Reading an antibody interface through its mutations

The target is H-NS/StpA-binding protein 2 from Serratia: MTSTIDYLMTFRKCSSLDSLEKVYDKLNYSLTDDNEMSNMYRAADHRRAELVSGKLFDLGRVPKSLWAQVL

The starting antibody Fv, numbered sequentially along each chain (H: heavy, L: light; target residues have no prefix): VH: QVQLVQSGAEVKKPGASVKVSCKAFGYNMNHSNIHWVRQAPGQGLEWVGWIKAFSGRTNYAQKFQGRVTMTRDTSISTAYMELSRLRSDDTAVYYCARHKGNSRRLDIWGQGTMVTVSS VL: DIQMTQSPSSVSASVGDRVTIACRASESISNYLNWYQQRPGKAPQLLIYAASNLQSGVPSRFSGSGSGTDFTLTINSLQPEDFATYYCQQNKNDPYTFGGGTKLEIK

Backbone model:
Amino acid sequence: MTSTIDYLMTFRKCSSLDSLEKVYDKLNYSLTDDNEMSNMYRAADHRRAELVSGKLFDLGRVPKSLWAQVL
Amino acid sequence: QVQLVQSGAEVKKPGASVKVSCKAFGYNMNHSNIHWVRQAPGQGLEWVGWIKAFSGRTNYAQKFQGRVTMTRDTSISTAYMELSRLRSDDTAVYYCARHKGNSRRLDIWGQGTMVTVSS
Amino acid sequence: DIQMTQSPSSVSASVGDRVTIACRASESISNYLNWYQQRPGKAPQLLIYAASNLQSGVPSRFSGSGSGTDFTLTINSLQPEDFATYYCQQNKNDPYTFGGGTKLEIK
């Protein structure tokens, strides 16, 4: 099962919200295991926060104040 | 449990605008798309458009281009549909529905919001 | 736009009957076809996705079949709660169009 950090490394290859969305949409369409989808979702939310803020964060260390900015 | 709860019924005059809300419970709305579907009294279902909660991107049926705006506020798990320059033939129940991406299905529907447009 | 044509527009049937509802797409939609049930005064509910898969909680008397352009919803041994309107919807391409509906009435 692919981990959250493995998905994050994949998403960090995306330098824009557009490219992140395309990779995210492909995975969201193809994955079927609930635990693996959860790992992917956590990584996608994390990477979106990085792209919106222009900063990188260690997994699980995104400031709560940035959660609203992932709008 | 997983549900979508919509704002209450609206009565509007022609030319006005209406904004319907759709609040998600029991799941992270960032992980889905929200579709809006309407149904005029005694009529079938008509697709209005979708919003991708993750990006905020939208796509609208051509019929509604220029009159509909879909937005979302992920911090309060809420999607919105605003329809402007209302006409009497916009009278309908407006539904929001969750798009589960891996099967392209609308698996959870809101209870509907009746919008009545009358003089 | 992909047009979805349902037939019949209405059908009268009795409890225990077997009913078949047809849906035709104006171009191939592979298996990107869903079926919804709408009881009077209620929101639609998903029955079948990807042409033939039962949504969780849907009774086994419902089944879907078809691919490409021609699709069928079958209800075996109708129950009183099955008297409702049924809609197909394609989800291959925007706009995600619905069929016109089939109203299933008690005879």

All structures and outcomes here are computed predictions, not experimental measurements.

Problem: The starting design, our first template, has no reliable pose, so the contacts of H:N30 in CDR-H1 are unknown. What does H:N30->P do?

Solution: The variant ranks about the same, and the template stays. The pose is still uncertain, leaving no contacts to interpret.

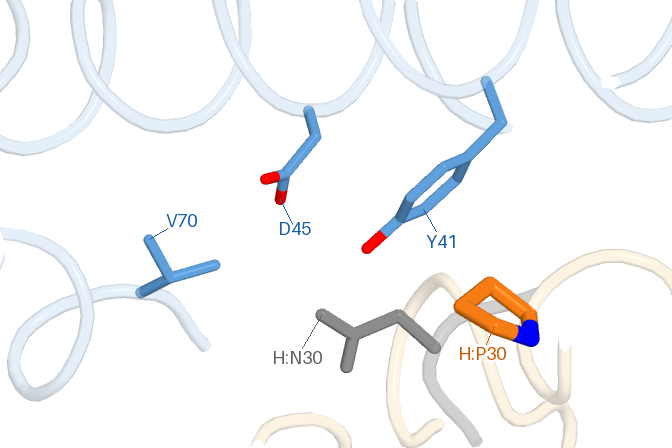
H:N30->P with Y41, D45 and V70, showing the old side chain in gray, the new in orange and target residues in blue. Throughout, dashed lines are the polar contacts of just the one model drawn; some don't hold up in repeat predictions, and the text doesn't count them.

Problem: H:N28, in the same loop, also cannot be placed against the target. How does H:N28->T fare?

Solution: It ranks better and becomes the template. Threonine makes no consistent contact with the target, so the contacts do not explain the gain.

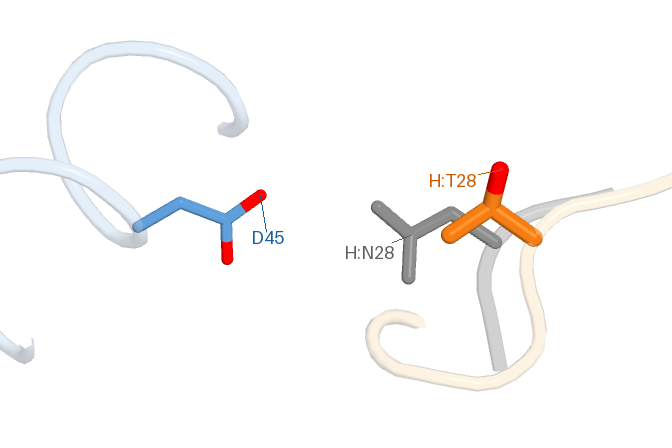
H:N28->T shown with target D45.

Problem: H:S55 in CDR-H2 rests against E21 and hydrogen-bonds to it. What follows from H:S55->F?

Solution: This variant ranks better, and the mutation is kept. The ring lies against L20, E21 and Y24, probably covering more of this helix's nonpolar surface than serine can. Neighboring H:F54 trades L20 for D45, and L:Y32 gains a hydrogen bond to Y29.

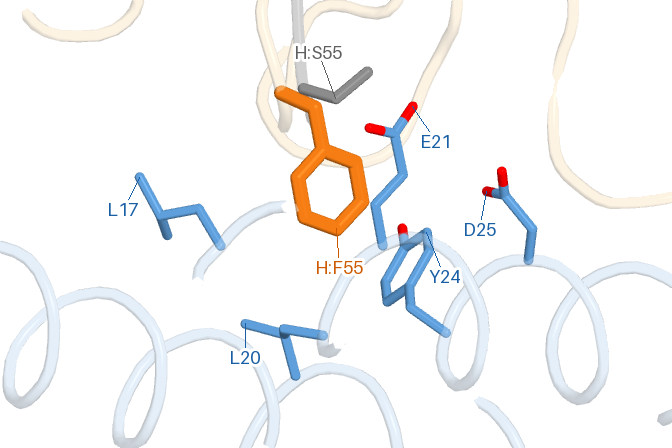
H:S55->F with target L20, E21 and Y24.

Problem: H:R57 in CDR-H2 forms salt bridges with D18 and E21. What happens with H:R57->E?

Solution: The result ranks far worse. Glutamate puts a negative charge near E21 and D25, likely turning attraction into repulsion. H:N102 also loses its hydrogen bond to the Y29 backbone.

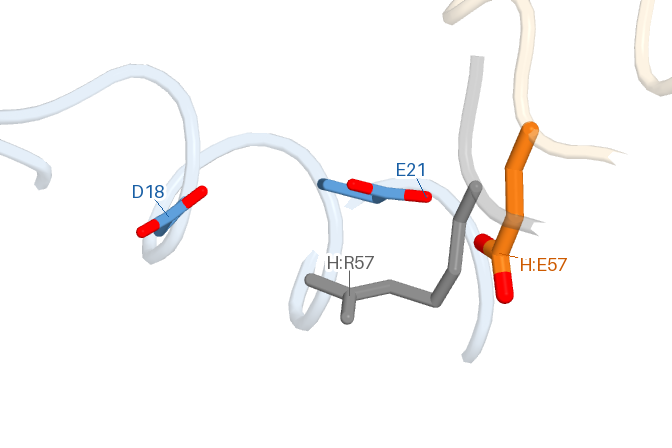
H:R57->E with target D18 and E21.

Problem: H:F55 contacts L20, E21 and Y24, while H:A53 in CDR-H2 and L:Y96 in CDR-L3 have no regular target partner. How does H:A53->Q + H:F55->S + L:Y96->F compare?

Solution: The combination ranks worse. H:S55 regains its hydrogen bond to E21, H:Q53 grazes R48, and L:F96 stays out of steady contact. Among other shifts, H:K52 loses a salt bridge to E21. Removing the H:F55 ring is a likely cause, since adding it alone helps, but the other mutations may contribute.

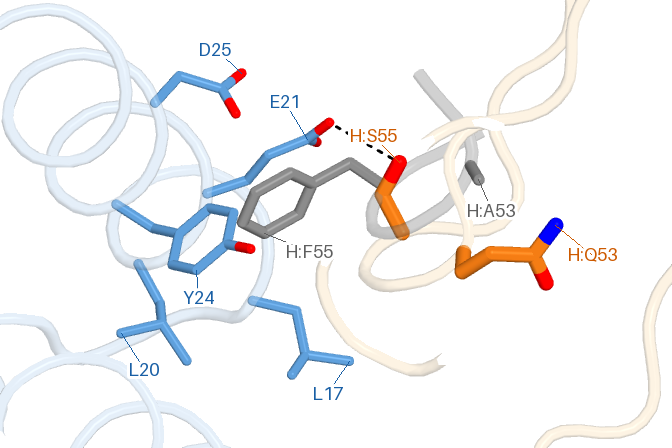
H:F55->S + H:A53->Q with target L20, E21 and Y24.

Problem: H:H31 in CDR-H1 sits against Y24 and Y41, hydrogen-bonding to Y24, D45 and the Y41 backbone. Where does H:H31->R land?

Solution: It ranks far worse, and the antibody can no longer be placed with confidence. Although arginine could in principle pair with D45, it probably cannot reproduce the fit of a compact, polar ring among the tyrosines.

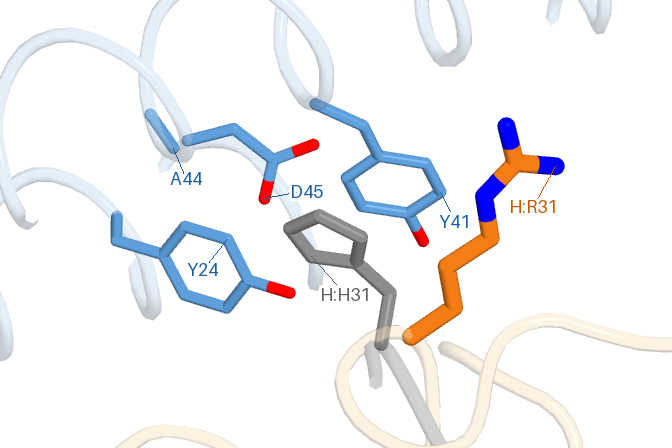
H:H31->R laid onto the template's pose, with target Y24, Y41, A44 and D45.

Problem: H:G101 in CDR-H3 only brushes N28, M37 and Y41. What is the effect of H:G101->P?

Solution: Proline ranks better and joins the template. It nestles against N28 and Y29 and may also stiffen the loop. That apparently outweighs losing the H:K52 salt bridge to E21 and the hydrogen bonds from H:N102 and L:Y32 to Y29.

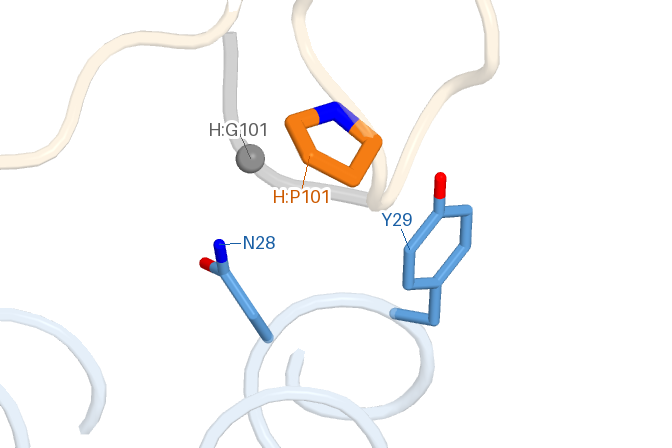
H:G101->P with target N28 and Y29, the old binder laid onto the new pose.

Problem: H:R57 still pairs with D18 and E21 and lies along the latter. What about H:R57->K?

Solution: Lysine ranks worse. It keeps the charge, yet loses the salt bridges and only skims E21. The site seems to need the reach and broad hydrogen-bonding tip of arginine.

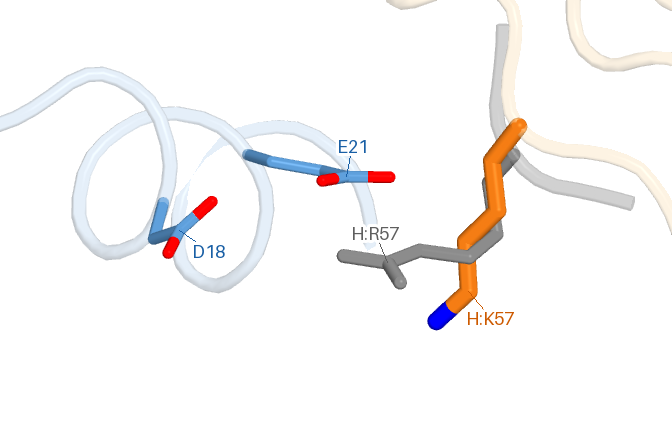
H:R57->K with target D18 and E21.

Problem: H:N102 in CDR-H3 now hydrogen-bonds to the backbone of L31, in a target loop. How does H:N102->S do?

Solution: The ranking is essentially unchanged, and the template keeps asparagine. Serine makes the same backbone bond, suggesting that either small polar residue serves.

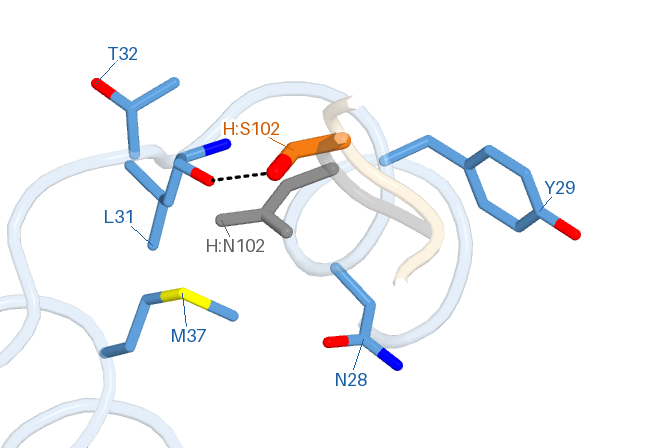
H:N102->S with target N28, Y29, L31, T32 and M37.

Problem: H:H99 in CDR-H3 leans on Y29, while H:R105 in that loop and H:A53 lack lasting target contacts. What comes of H:A53->M + H:H99->F + H:R105->K?

Solution: Together they rank better, and all are carried forward. H:F99 still meets Y29, H:R104 now lies against it too, and H:M53 and H:K105 find no stable partner. Closer packing around Y29 is a plausible reason, but no single mutation can take the credit.

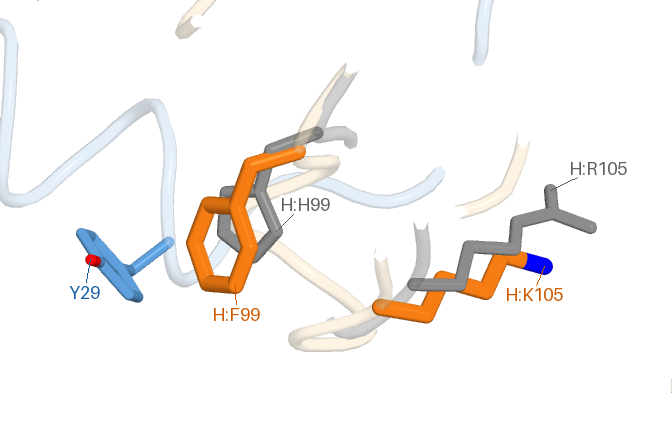
H:H99->F + H:R105->K with target Y29.

Problem: H:F54 in CDR-H2 fits against Y24, A44, D45 and R48, and its backbone hydrogen-bonds to R48. How does H:F54->L rank?

Solution: Worse than the template. Leucine reaches the same residues plus Y41, but the backbone bond is gone, H:H31 lets go of Y24, and H:N30 loses its bond to D45. New contacts from H:K52 to E21 and H:N102 to M37 do not compensate. The aromatic ring may help hold the neighboring contacts in place.

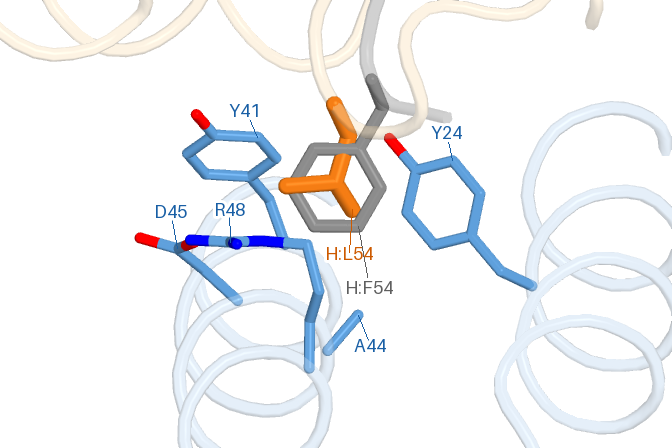
H:F54->L with target Y24, Y41, A44, D45 and R48.

Problem: H:P101 rests on N28 and Y29. What does H:P101->L change?

Solution: The variant ranks worse. Leucine touches the same residues and H:K52 regains its bridge to E21, but H:F99 parts from Y29. Proline's constrained backbone may be what positions the loop.

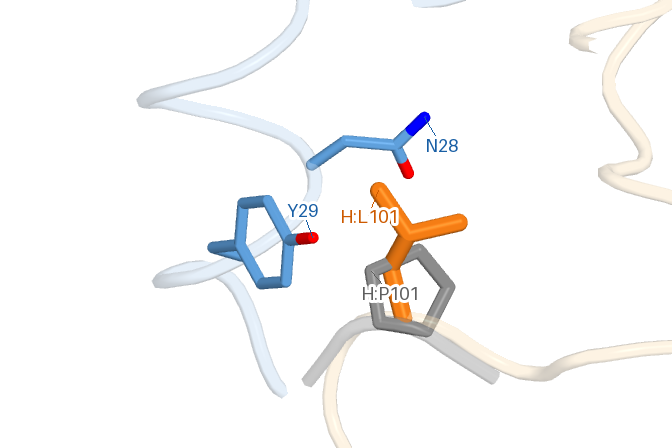
H:P101->L with target N28 and Y29.

Problem: In the current template, H:N30 hydrogen-bonds to D45. What is the outcome of H:N30->Y?

Solution: Tyrosine ranks worse, despite contacting D45 and L71 and hydrogen-bonding to R48. The lost bond to D45 may matter more in this pose. The earlier neutral result with proline comes from a template with no settled pose to disturb.

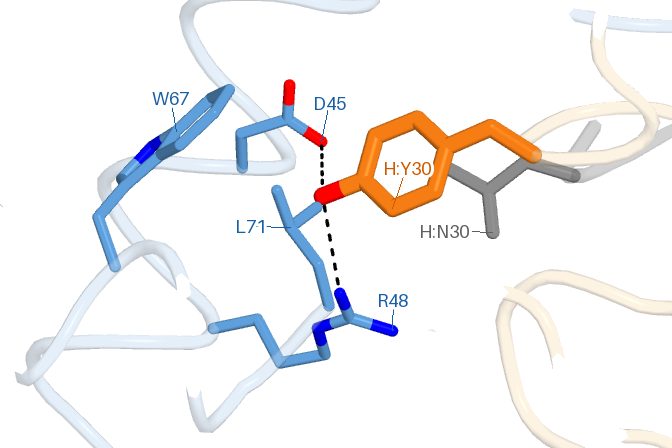
H:N30->Y with target D45, R48, W67 and L71.

Problem: H:H31 engages Y24, Y41 and D45, H:K52 in CDR-H2 forms a salt bridge with D25, and H:R57 pairs with D18 and E21. How does H:H31->L + H:K52->R + H:R57->I fare?

Solution: This set ranks far worse. H:R52 keeps the D25 bridge, but H:L31 retains only Y41, and H:I57 touches E21 with no charge to offer. H:N30 shifts its hydrogen bond from D45 to Y41. Lost polar contacts at H:31 and H:57 are the likely cost, though the effects cannot be separated.

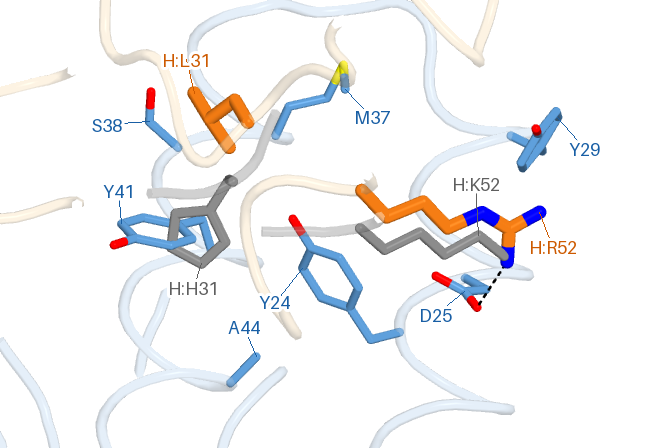
H:H31->L + H:K52->R with target Y24, D25 and Y41.

Problem: H:N102 still bonds to the L31 backbone, in a template that now includes H:M53, H:F99 and H:K105. What does H:N102->S do here?

Solution: It ranks about level, so asparagine stays. This time serine only brushes N28, Y29, L31 and T32, suggesting that the backbone bond contributes little.

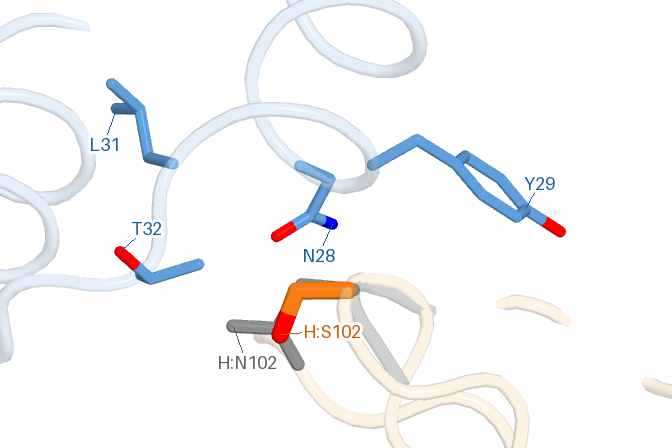
H:N102->S with target N28, Y29, L31 and T32.

Problem: H:P101 remains against N28 and Y29. Where does H:P101->I rank?

Solution: Isoleucine ranks worse. It preserves those contacts, but H:F99 loses Y29, and H:R57 loses its D18 bridge and its close fit against E21. Since glycine, leucine and isoleucine all trail proline, loop shape probably matters more here than nonpolar bulk.

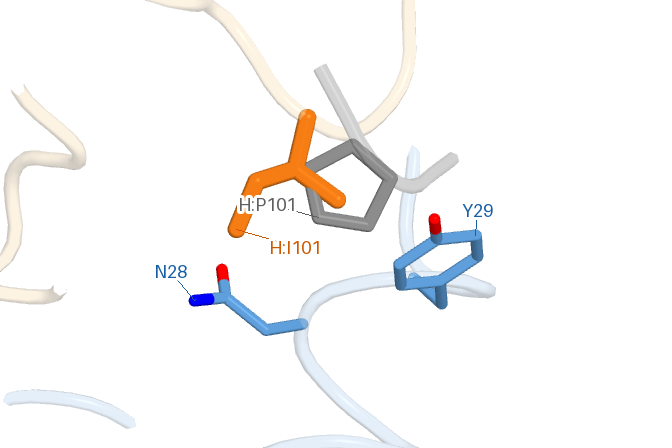
H:P101->I with target N28 and Y29.

The best design carries H:N28->T + H:A53->M + H:S55->F + H:H99->F + H:G101->P + H:R105->K. It ranks far better than the start and has a confidently predicted interface.

Its sequence: VH: QVQLVQSGAEVKKPGASVKVSCKAFGYTMNHSNIHWVRQAPGQGLEWVGWIKMFFGRTNYAQKFQGRVTMTRDTSISTAYMELSRLRSDDTAVYYCARFKPNSRKLDIWGQGTMVTVSS VL: DIQMTQSPSSVSASVGDRVTIACRASESISNYLNWYQQRPGKAPQLLIYAASNLQSGVPSRFSGSGSGTDFTLTINSLQPEDFATYYCQQNKNDPYTFGGGTKLEIK

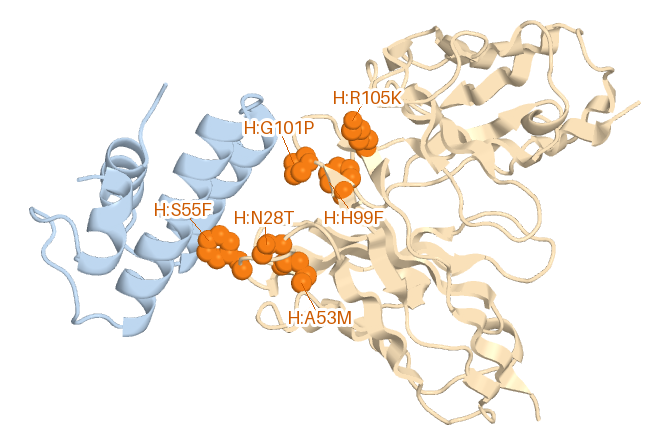
The final complex, with the target pale blue, the binder pale orange and side chains that differ from the start as orange spheres.

Against this target, the predictions favor an interface carried by the heavy chain. The acidic helix face calls for positive charge, with H:K52 at D25 and specifically arginine at H:57 for D18 and E21. Phenylalanines at H:54 and H:55 cover the surface around Y24, while histidine at H:31 and asparagine at H:30 supply compact hydrogen-bonding partners for D45.

Around Y29, the predictions favor proline at H:101, accompanied by H:R104 and H:F99, the latter tested only in combination. Threonine is preferred to asparagine at H:28 for reasons the contacts leave open, and H:102 accepts asparagine or serine. The changes to avoid are an acid or lysine at H:57, replacing the H:31 histidine, removing the rings at H:54 or H:55, tyrosine at H:30, and branched nonpolar side chains at H:101.